# Reading a minibinder interface on CyaY

The target is CyaY, an iron-sulfur cluster assembly protein from Cupriavidus metallidurans. The site is a surface of β-strands, together with neighbouring loops and a short helical stretch.

Target sequence: MPPLSESEFLALASKALDQLEAAIEAAADAADADVEINRTGNVMELEFEDGSKIIVNSQAPMQELWVAAKAGGFHFRNDGSKWVDTRGGGELYAALSGYMSQQAGVTLTLK

Starting minibinder, 79 residues: SEKSEVITFDKKNLLVNIFQMITKTIKDFVGEGVDTINITALFKKDVEISDDILDALEDFRKLGLKEGAKKVTITIVQQ

Modelled complex:
């Protein structure tokens, strides 16, 4: 995907975080899992029952979404249709499903 | 201009806290017009400093340069 202006990237990232938040709520409900979501602007924080957290935020200078989880630190870039791990870890929803499942202790699948 | 900050990390939610606290410090310093950013990441003695932590710190050093700083140094110290 060609580089976006800062404003174009922020809009794209904000929409991605809105959609992700809805997907997380649906997955948590479907699994009957306790996941607390705190969203402030371009930062989304997930807190799990054991007190562990995941953070997802956008980094406009990099044109990426950054994720910190127990599994590690990850960067995702938009290819025009989806967000893909810049270091070969796959698509965002599949990857985050794995990170969240580890910390929730139950299978969570983002759709 | 040049500004320095010491940030202390314990093992609870380690990577999340690194992301949150270092991002804030870099963006605050760049917003103040600081050209040279020095961050000391001080880890408590029971923290394991893994390759994931080292990679994250390098990612944030690069972020500081992309945000507009001319020089960014992140120094690792363990208690």
């Amino acid at each position: 995907m060609p580089p976006l202006s800062e404003s174009e990237f922020l809009a794209l990232a904000s929409k991605a975080l809105d959609q992700l938040e809805a997907a997380i709520e649906a997955a948590a409900d479907a699994a009957d899992a306790d996941v607390e979501i705190n969203r402030t602007g371009n930062v989304m924080e997930l807190e799990f029952e054991d007190g562990s957290k995941i953070i997802v935020n956008s980094q406009a200078p990099m044109q990426e979404l950054w994720v910190a989880a127990k599994a590690g630190g990850f960067h995702f870039r938009n290819d025009g249709s989806k967000w893909v791990d810049t270091r070969g870890g796959g698509e965002l929803y599949a990857a985050l499903s794995g990170y969240m499942s580890q910390q929730a202790g139950v299978t969570l699948t983002l759709k | 201009s040049e500004k320095s900050e010491v940030i202390t990390f314990d093992k609870k939610n380690l990577l999340v806290n690194i992301f949150q606290m270092i991002t804030k410090t870099i963006k605050d310093f760049v917003g103040e017009g600081v050209d040279t950013i020095n961050i000391t990441a001080l880890f408590k003695k029971d923290v394991e400093i893994s390759d994931d932590i080292l990679d994250a710190l390098e990612d944030f050093r690069k972020l500081g340069l992309k945000e507009g700083a001319k020089k960014v140094t992140i120094t690792i110290v363990q208690q």

Nothing here is measured in a laboratory: structures and binding effects alike are computational predictions. Each design is compared with the parent sequence, the best variant so far, and all mutations are in the binder.

## 1. D55→R

D55, in helix 2, has no steady contact with the target. What does a longer, positive side chain do here?

Result: D55→R is expected to enhance affinity and is carried forward. R55 lies against target R87 despite their like charges, so the gain may come from added reach or simply from losing aspartate.

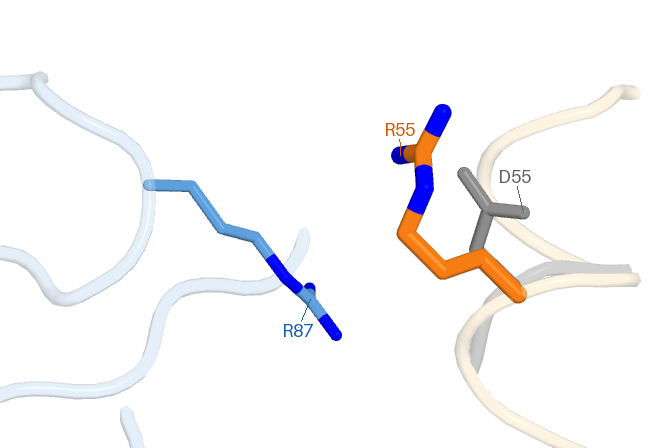
D55→R beside target R87, with the old side chain gray, the new one orange and the target blue. In every panel, a dashed line is a polar contact in that particular model; the text counts only contacts that most of the models share.

## 2. D59→Y, K62→N and E67→W

In helix 2, D59 touches target W66, hydrogen-bonds to target H75 and forms a salt bridge with target R87. K62 grazes target M62, and E67 meets target P61. What if all three change?

Result: A large reduction in affinity is expected, and the parent stays. The binder cannot be placed reliably, so its new contacts are unknown. Losing the polar bonds of D59 may contribute, but no mutation is isolated.

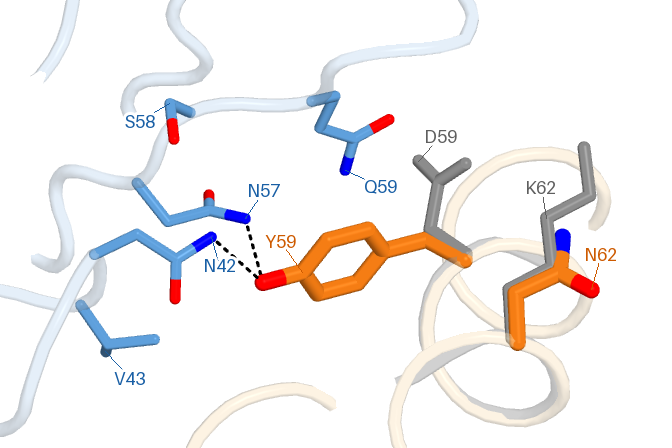
D59→Y and K62→N, with the old binder overlaid on the new pose, near target N42, V43, N57, S58 and Q59.

## 3. A56→E

A56, in helix 2, makes no lasting target contact. How does glutamate compare?

Result: Enhanced affinity is expected, and this design becomes the parent. E56 reaches target G73 and H75, hydrogen-bonding to the histidine in place of binder D59. Binder T23 gains a hydrogen bond to target Q59, and binder D52 to the target G73 backbone. Glutamate probably spans a gap that alanine cannot.

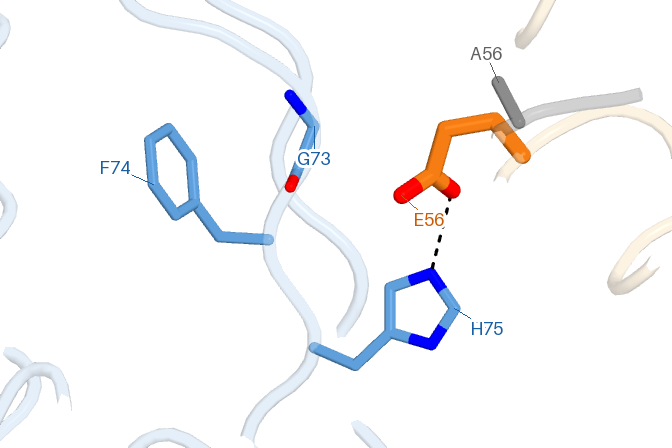
A56→E with target G73, F74 and H75.

## 4. D59→V

D59 now rests against target W66 and H75. What happens with a nonpolar side chain?

Result: Predicted affinity is essentially unchanged, so D59 stays. Valine keeps both contacts, suggesting that the charge is dispensable in this parent.

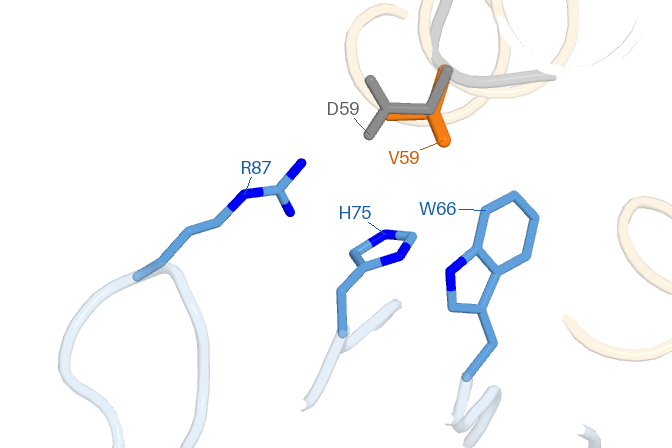
D59→V with target W66, H75 and R87.

## 5. R55→Q

R55 sits against target R87, positive beside positive. Does removing its charge matter?

Result: No real change in affinity is expected, and R55 remains. Q55 still touches target R87, so charge seems to count for little here.

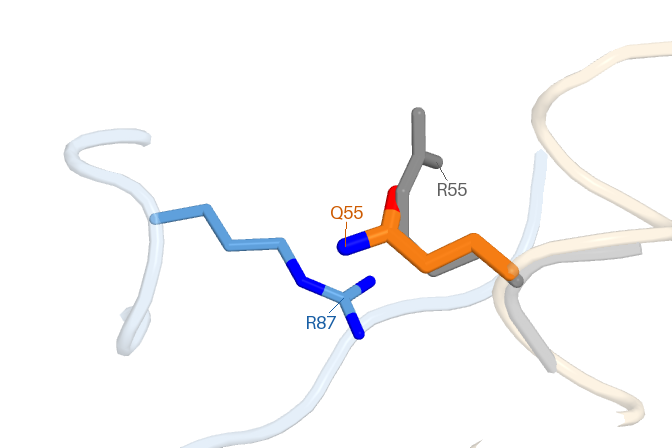
R55→Q beside target R87.

## 6. K27→Y

K27, in helix 1, only brushes target Q59. How does an aromatic ring fare?

Result: Expected affinity holds level, and the parent is retained. Y27 hydrogen-bonds to target Q59 and meets target P61. Meanwhile binder L63 and K66 lose contact with target W66 and P61 respectively, perhaps cancelling the gain.

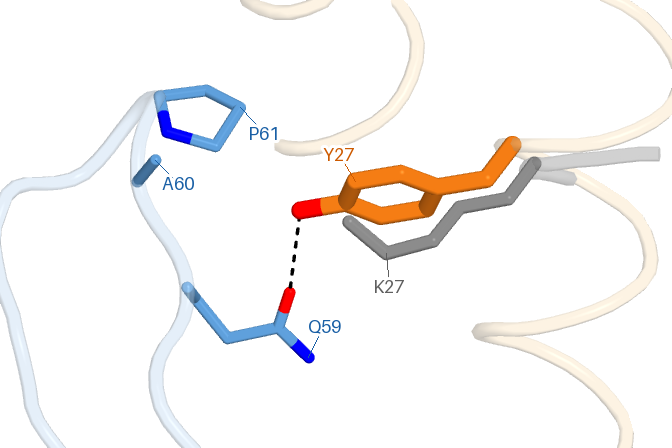
K27→Y with target Q59, A60 and P61.

## 7. F60→Y

F60, in helix 2, leans on target W66. What does an added hydroxyl do?

Result: The mutation is expected to reduce affinity and is dropped. Y60 still meets target W66, but helix 1 contacts shift, and binder Q20 loses its hydrogen bond to target E45. The hydroxyl may be awkward to accommodate in this nonpolar contact.

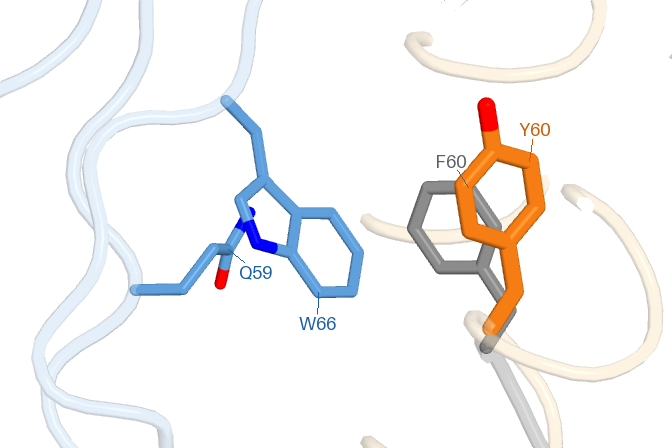
F60→Y with target Q59 and W66.

## 8. L15→F, F19→N and E67→A

In helix 1, L15 touches target G72, while F19 covers target I55, W66, V67 and A68. E67, in helix 2, meets target P61. What follows from enlarging the first and shrinking the others?

Result: This design is expected to enhance affinity slightly, and all three mutations carry forward. F15 and A67 keep their predecessors' contacts, while N19 trades broad nonpolar contact for a hydrogen bond to target N57. Binder D59 regains its bond to target H75, although binder Q20 and D52 lose their hydrogen bonds. The new bonds may tip the balance, but no single mutation can take the credit.

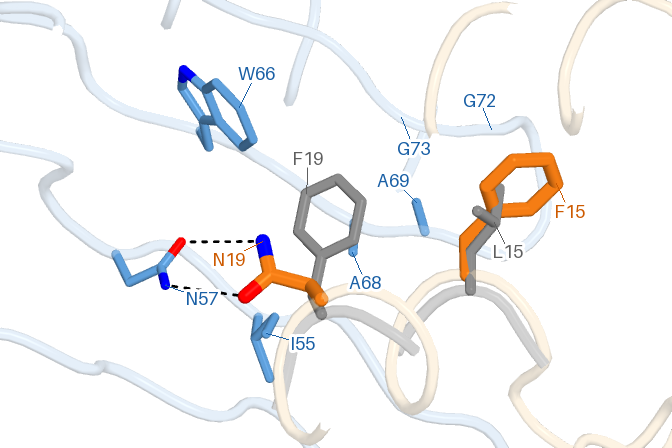
F19→N and L15→F with target I55, N57, W66, A68 and G72.

## 9. R55→E

R55 still lies alongside target R87. What does reversing its charge do?

Result: Affinity is expected to stay about the same, and the parent keeps arginine. E55 touches target R87 and forms a salt bridge with it. Such pairs often gain little when water competes for the charges, which may apply here.

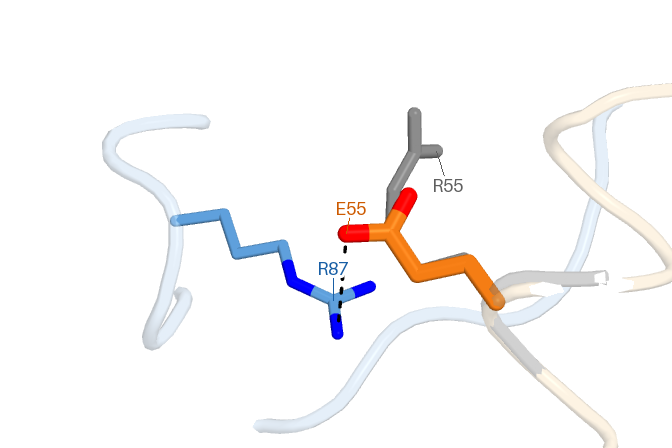
R55→E beside target R87.

## 10. L14→I, M21→K and R61→K

L14 and M21 in helix 1, and R61 in helix 2, lack steady target contacts. Does changing them together register?

Result: The predicted effect on affinity is negligible, and none is kept. The replacements also stay clear of the target, which likely explains this.

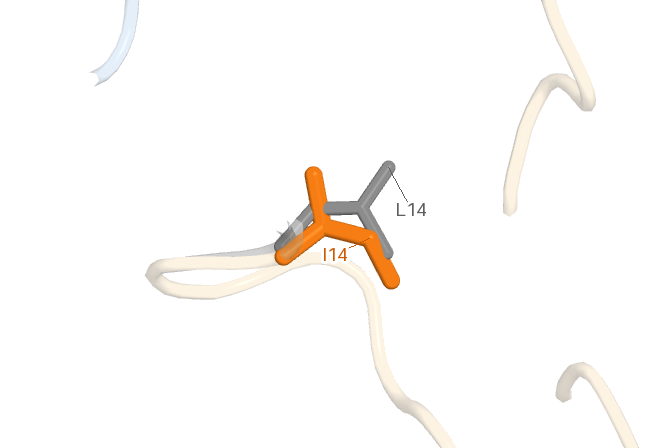
L14→I, with no target residue near enough to draw.

## 11. N13→Y

From a binder loop, N13 touches target S52 and K53 and hydrogen-bonds to the target backbone at G51 and K53. How does tyrosine compare?

Result: The two are expected to bind similarly, so N13 stays. Y13 loses the bond to target K53 but keeps the other contacts, and its larger surface may compensate.

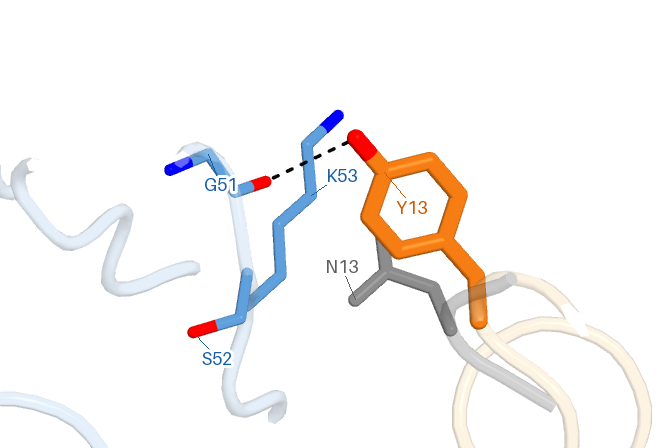
N13→Y with target G51, S52 and K53.

## 12. T23→H

T23, in helix 1, hydrogen-bonds to target Q59. What about a larger polar residue?

Result: Reduced affinity is expected, leaving T23 in place. H23 keeps the bond and presses against target Q59, while binder A67 loses touch with target P61. The ring may nudge the binder out of its fit.

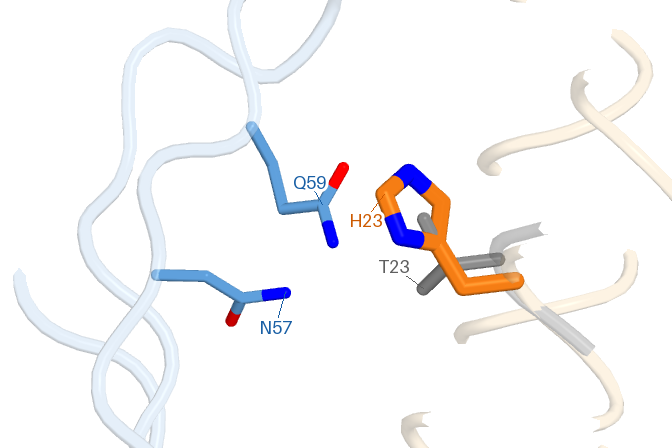
T23→H with target N57 and Q59.

## 13. E56→H, F60→W and A67→L

Along helix 2, E56 touches target G73 and hydrogen-bonds to target H75, F60 meets target W66, and A67 meets target P61. What if each grows bulkier?

Result: Expected affinity falls sharply, and the parent stands. H56 bonds to target H75 and touches target W66, while W60 and L67 keep their partners. In helix 1, however, N19 and T23 lose their hydrogen bonds. The combined bulk may disturb the seating of that helix.

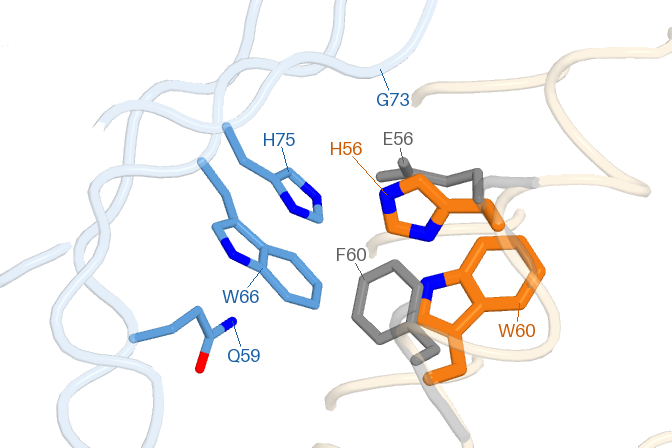
E56→H and F60→W with target Q59, W66, G73 and H75.

## 14. R55→D, K66→W and A67→V

In helix 2, R55 contacts target R87, K66 lies over target P61 and M62, and A67 meets the same proline. How does this combination fare?

Result: It is expected to reduce affinity greatly and is set aside. Binder W66 keeps the lysine's contacts, but D55 and V67 only skim their partners. Binder T23 loses its bond to target Q59, and binder L63 leaves target W66. Design 1 suggests that aspartate contributes, though the added bulk may too.

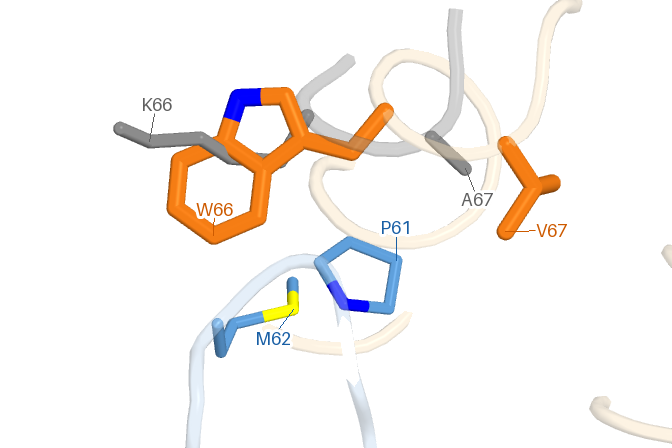
K66→W and A67→V with target P61 and M62.

## 15. T8→I

T8, in strand 1, has no stable target contact. Does isoleucine, a common strand residue, make a difference?

Result: Predicted affinity hardly moves, and T8 stays. I8 makes no steady contact either, presumably because it lies outside the interface.

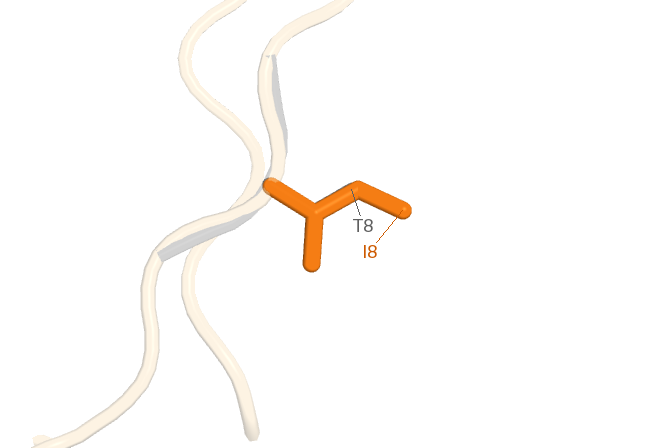
T8→I, with no target residue near enough to draw.

## 16. N19→L, R55→G and K66→V

N19 hydrogen-bonds to target N57, R55 meets target R87, and K66 touches target P61 and M62. What happens without these polar side chains?

Result: Comparable affinity is expected, so the parent is unchanged. L19 spreads over target I55, N57, W66 and A68, and V66 keeps the lysine's contacts. G55 scarcely reaches target R87, which now forms a salt bridge with binder E56. Gains and losses may balance.

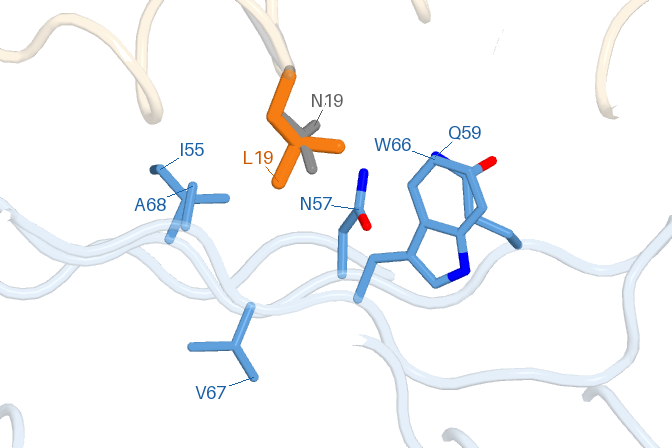
N19→L with target I55, N57, Q59, W66, V67 and A68.

## 17. A67→Q

A67 sits against target P61. What does a longer, polar side chain do?

Result: The mutation is expected to leave affinity much as it is, and is not kept. Q67 touches target P61 while binder K66 loses that contact, possibly an even exchange.

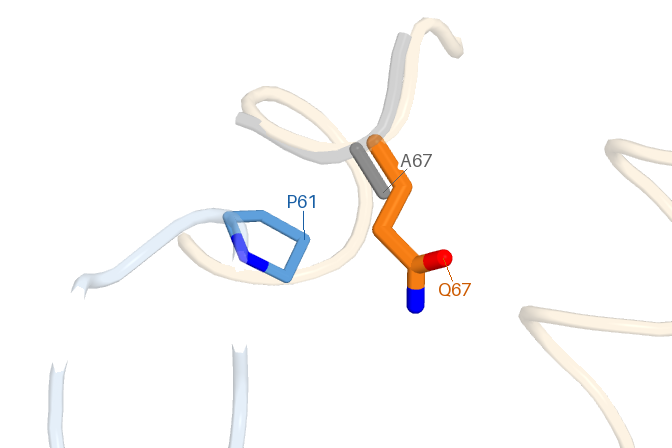
A67→Q beside target P61.

## What CyaY wants from a binder

Design 8 is the best overall, carrying L15→F, F19→N, D55→R, A56→E and E67→A. Its interface is confidently modelled, and it is expected to bind far better than the start.

Final sequence: SEKSEVITFDKKNLFVNINQMITKTIKDFVGEGVDTINITALFKKDVEISDDILRELEDFRKLGLKAGAKKVTITIVQQ

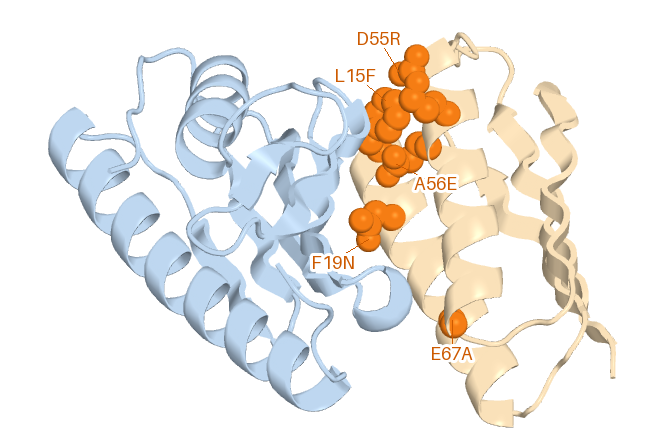
The final complex, with the target pale blue, the binder pale orange and side chains that differ from the start as orange spheres.

On binder helix 2, the predictions favor glutamate at 56 reaching target H75, and phenylalanine at 60 against target W66, which binder D59 and L63 also touch. At binder position 55, arginine, glutamine and glutamate serve about equally beside target R87, and glycine is tolerated in one combination. Binder position 67 accepts alanine or glutamine against target P61.

On binder helix 1, they favor small, polar threonine at 23, bonded to target Q59. Binder position 19 accommodates either asparagine bonded to target N57 or leucine covering the nearby nonpolar surface, though neither is tested alone. Binder N13, F15, V16 and Q20 complete the interface along the target's strands.

The predictions disfavor aspartate at binder position 55, tyrosine at 60, histidine at 23, and the combinations that put tryptophan on the contact face of helix 2. An extra hydrogen bond or salt bridge does not by itself promise higher predicted affinity, so each is best judged alongside what the rest of the interface gives up.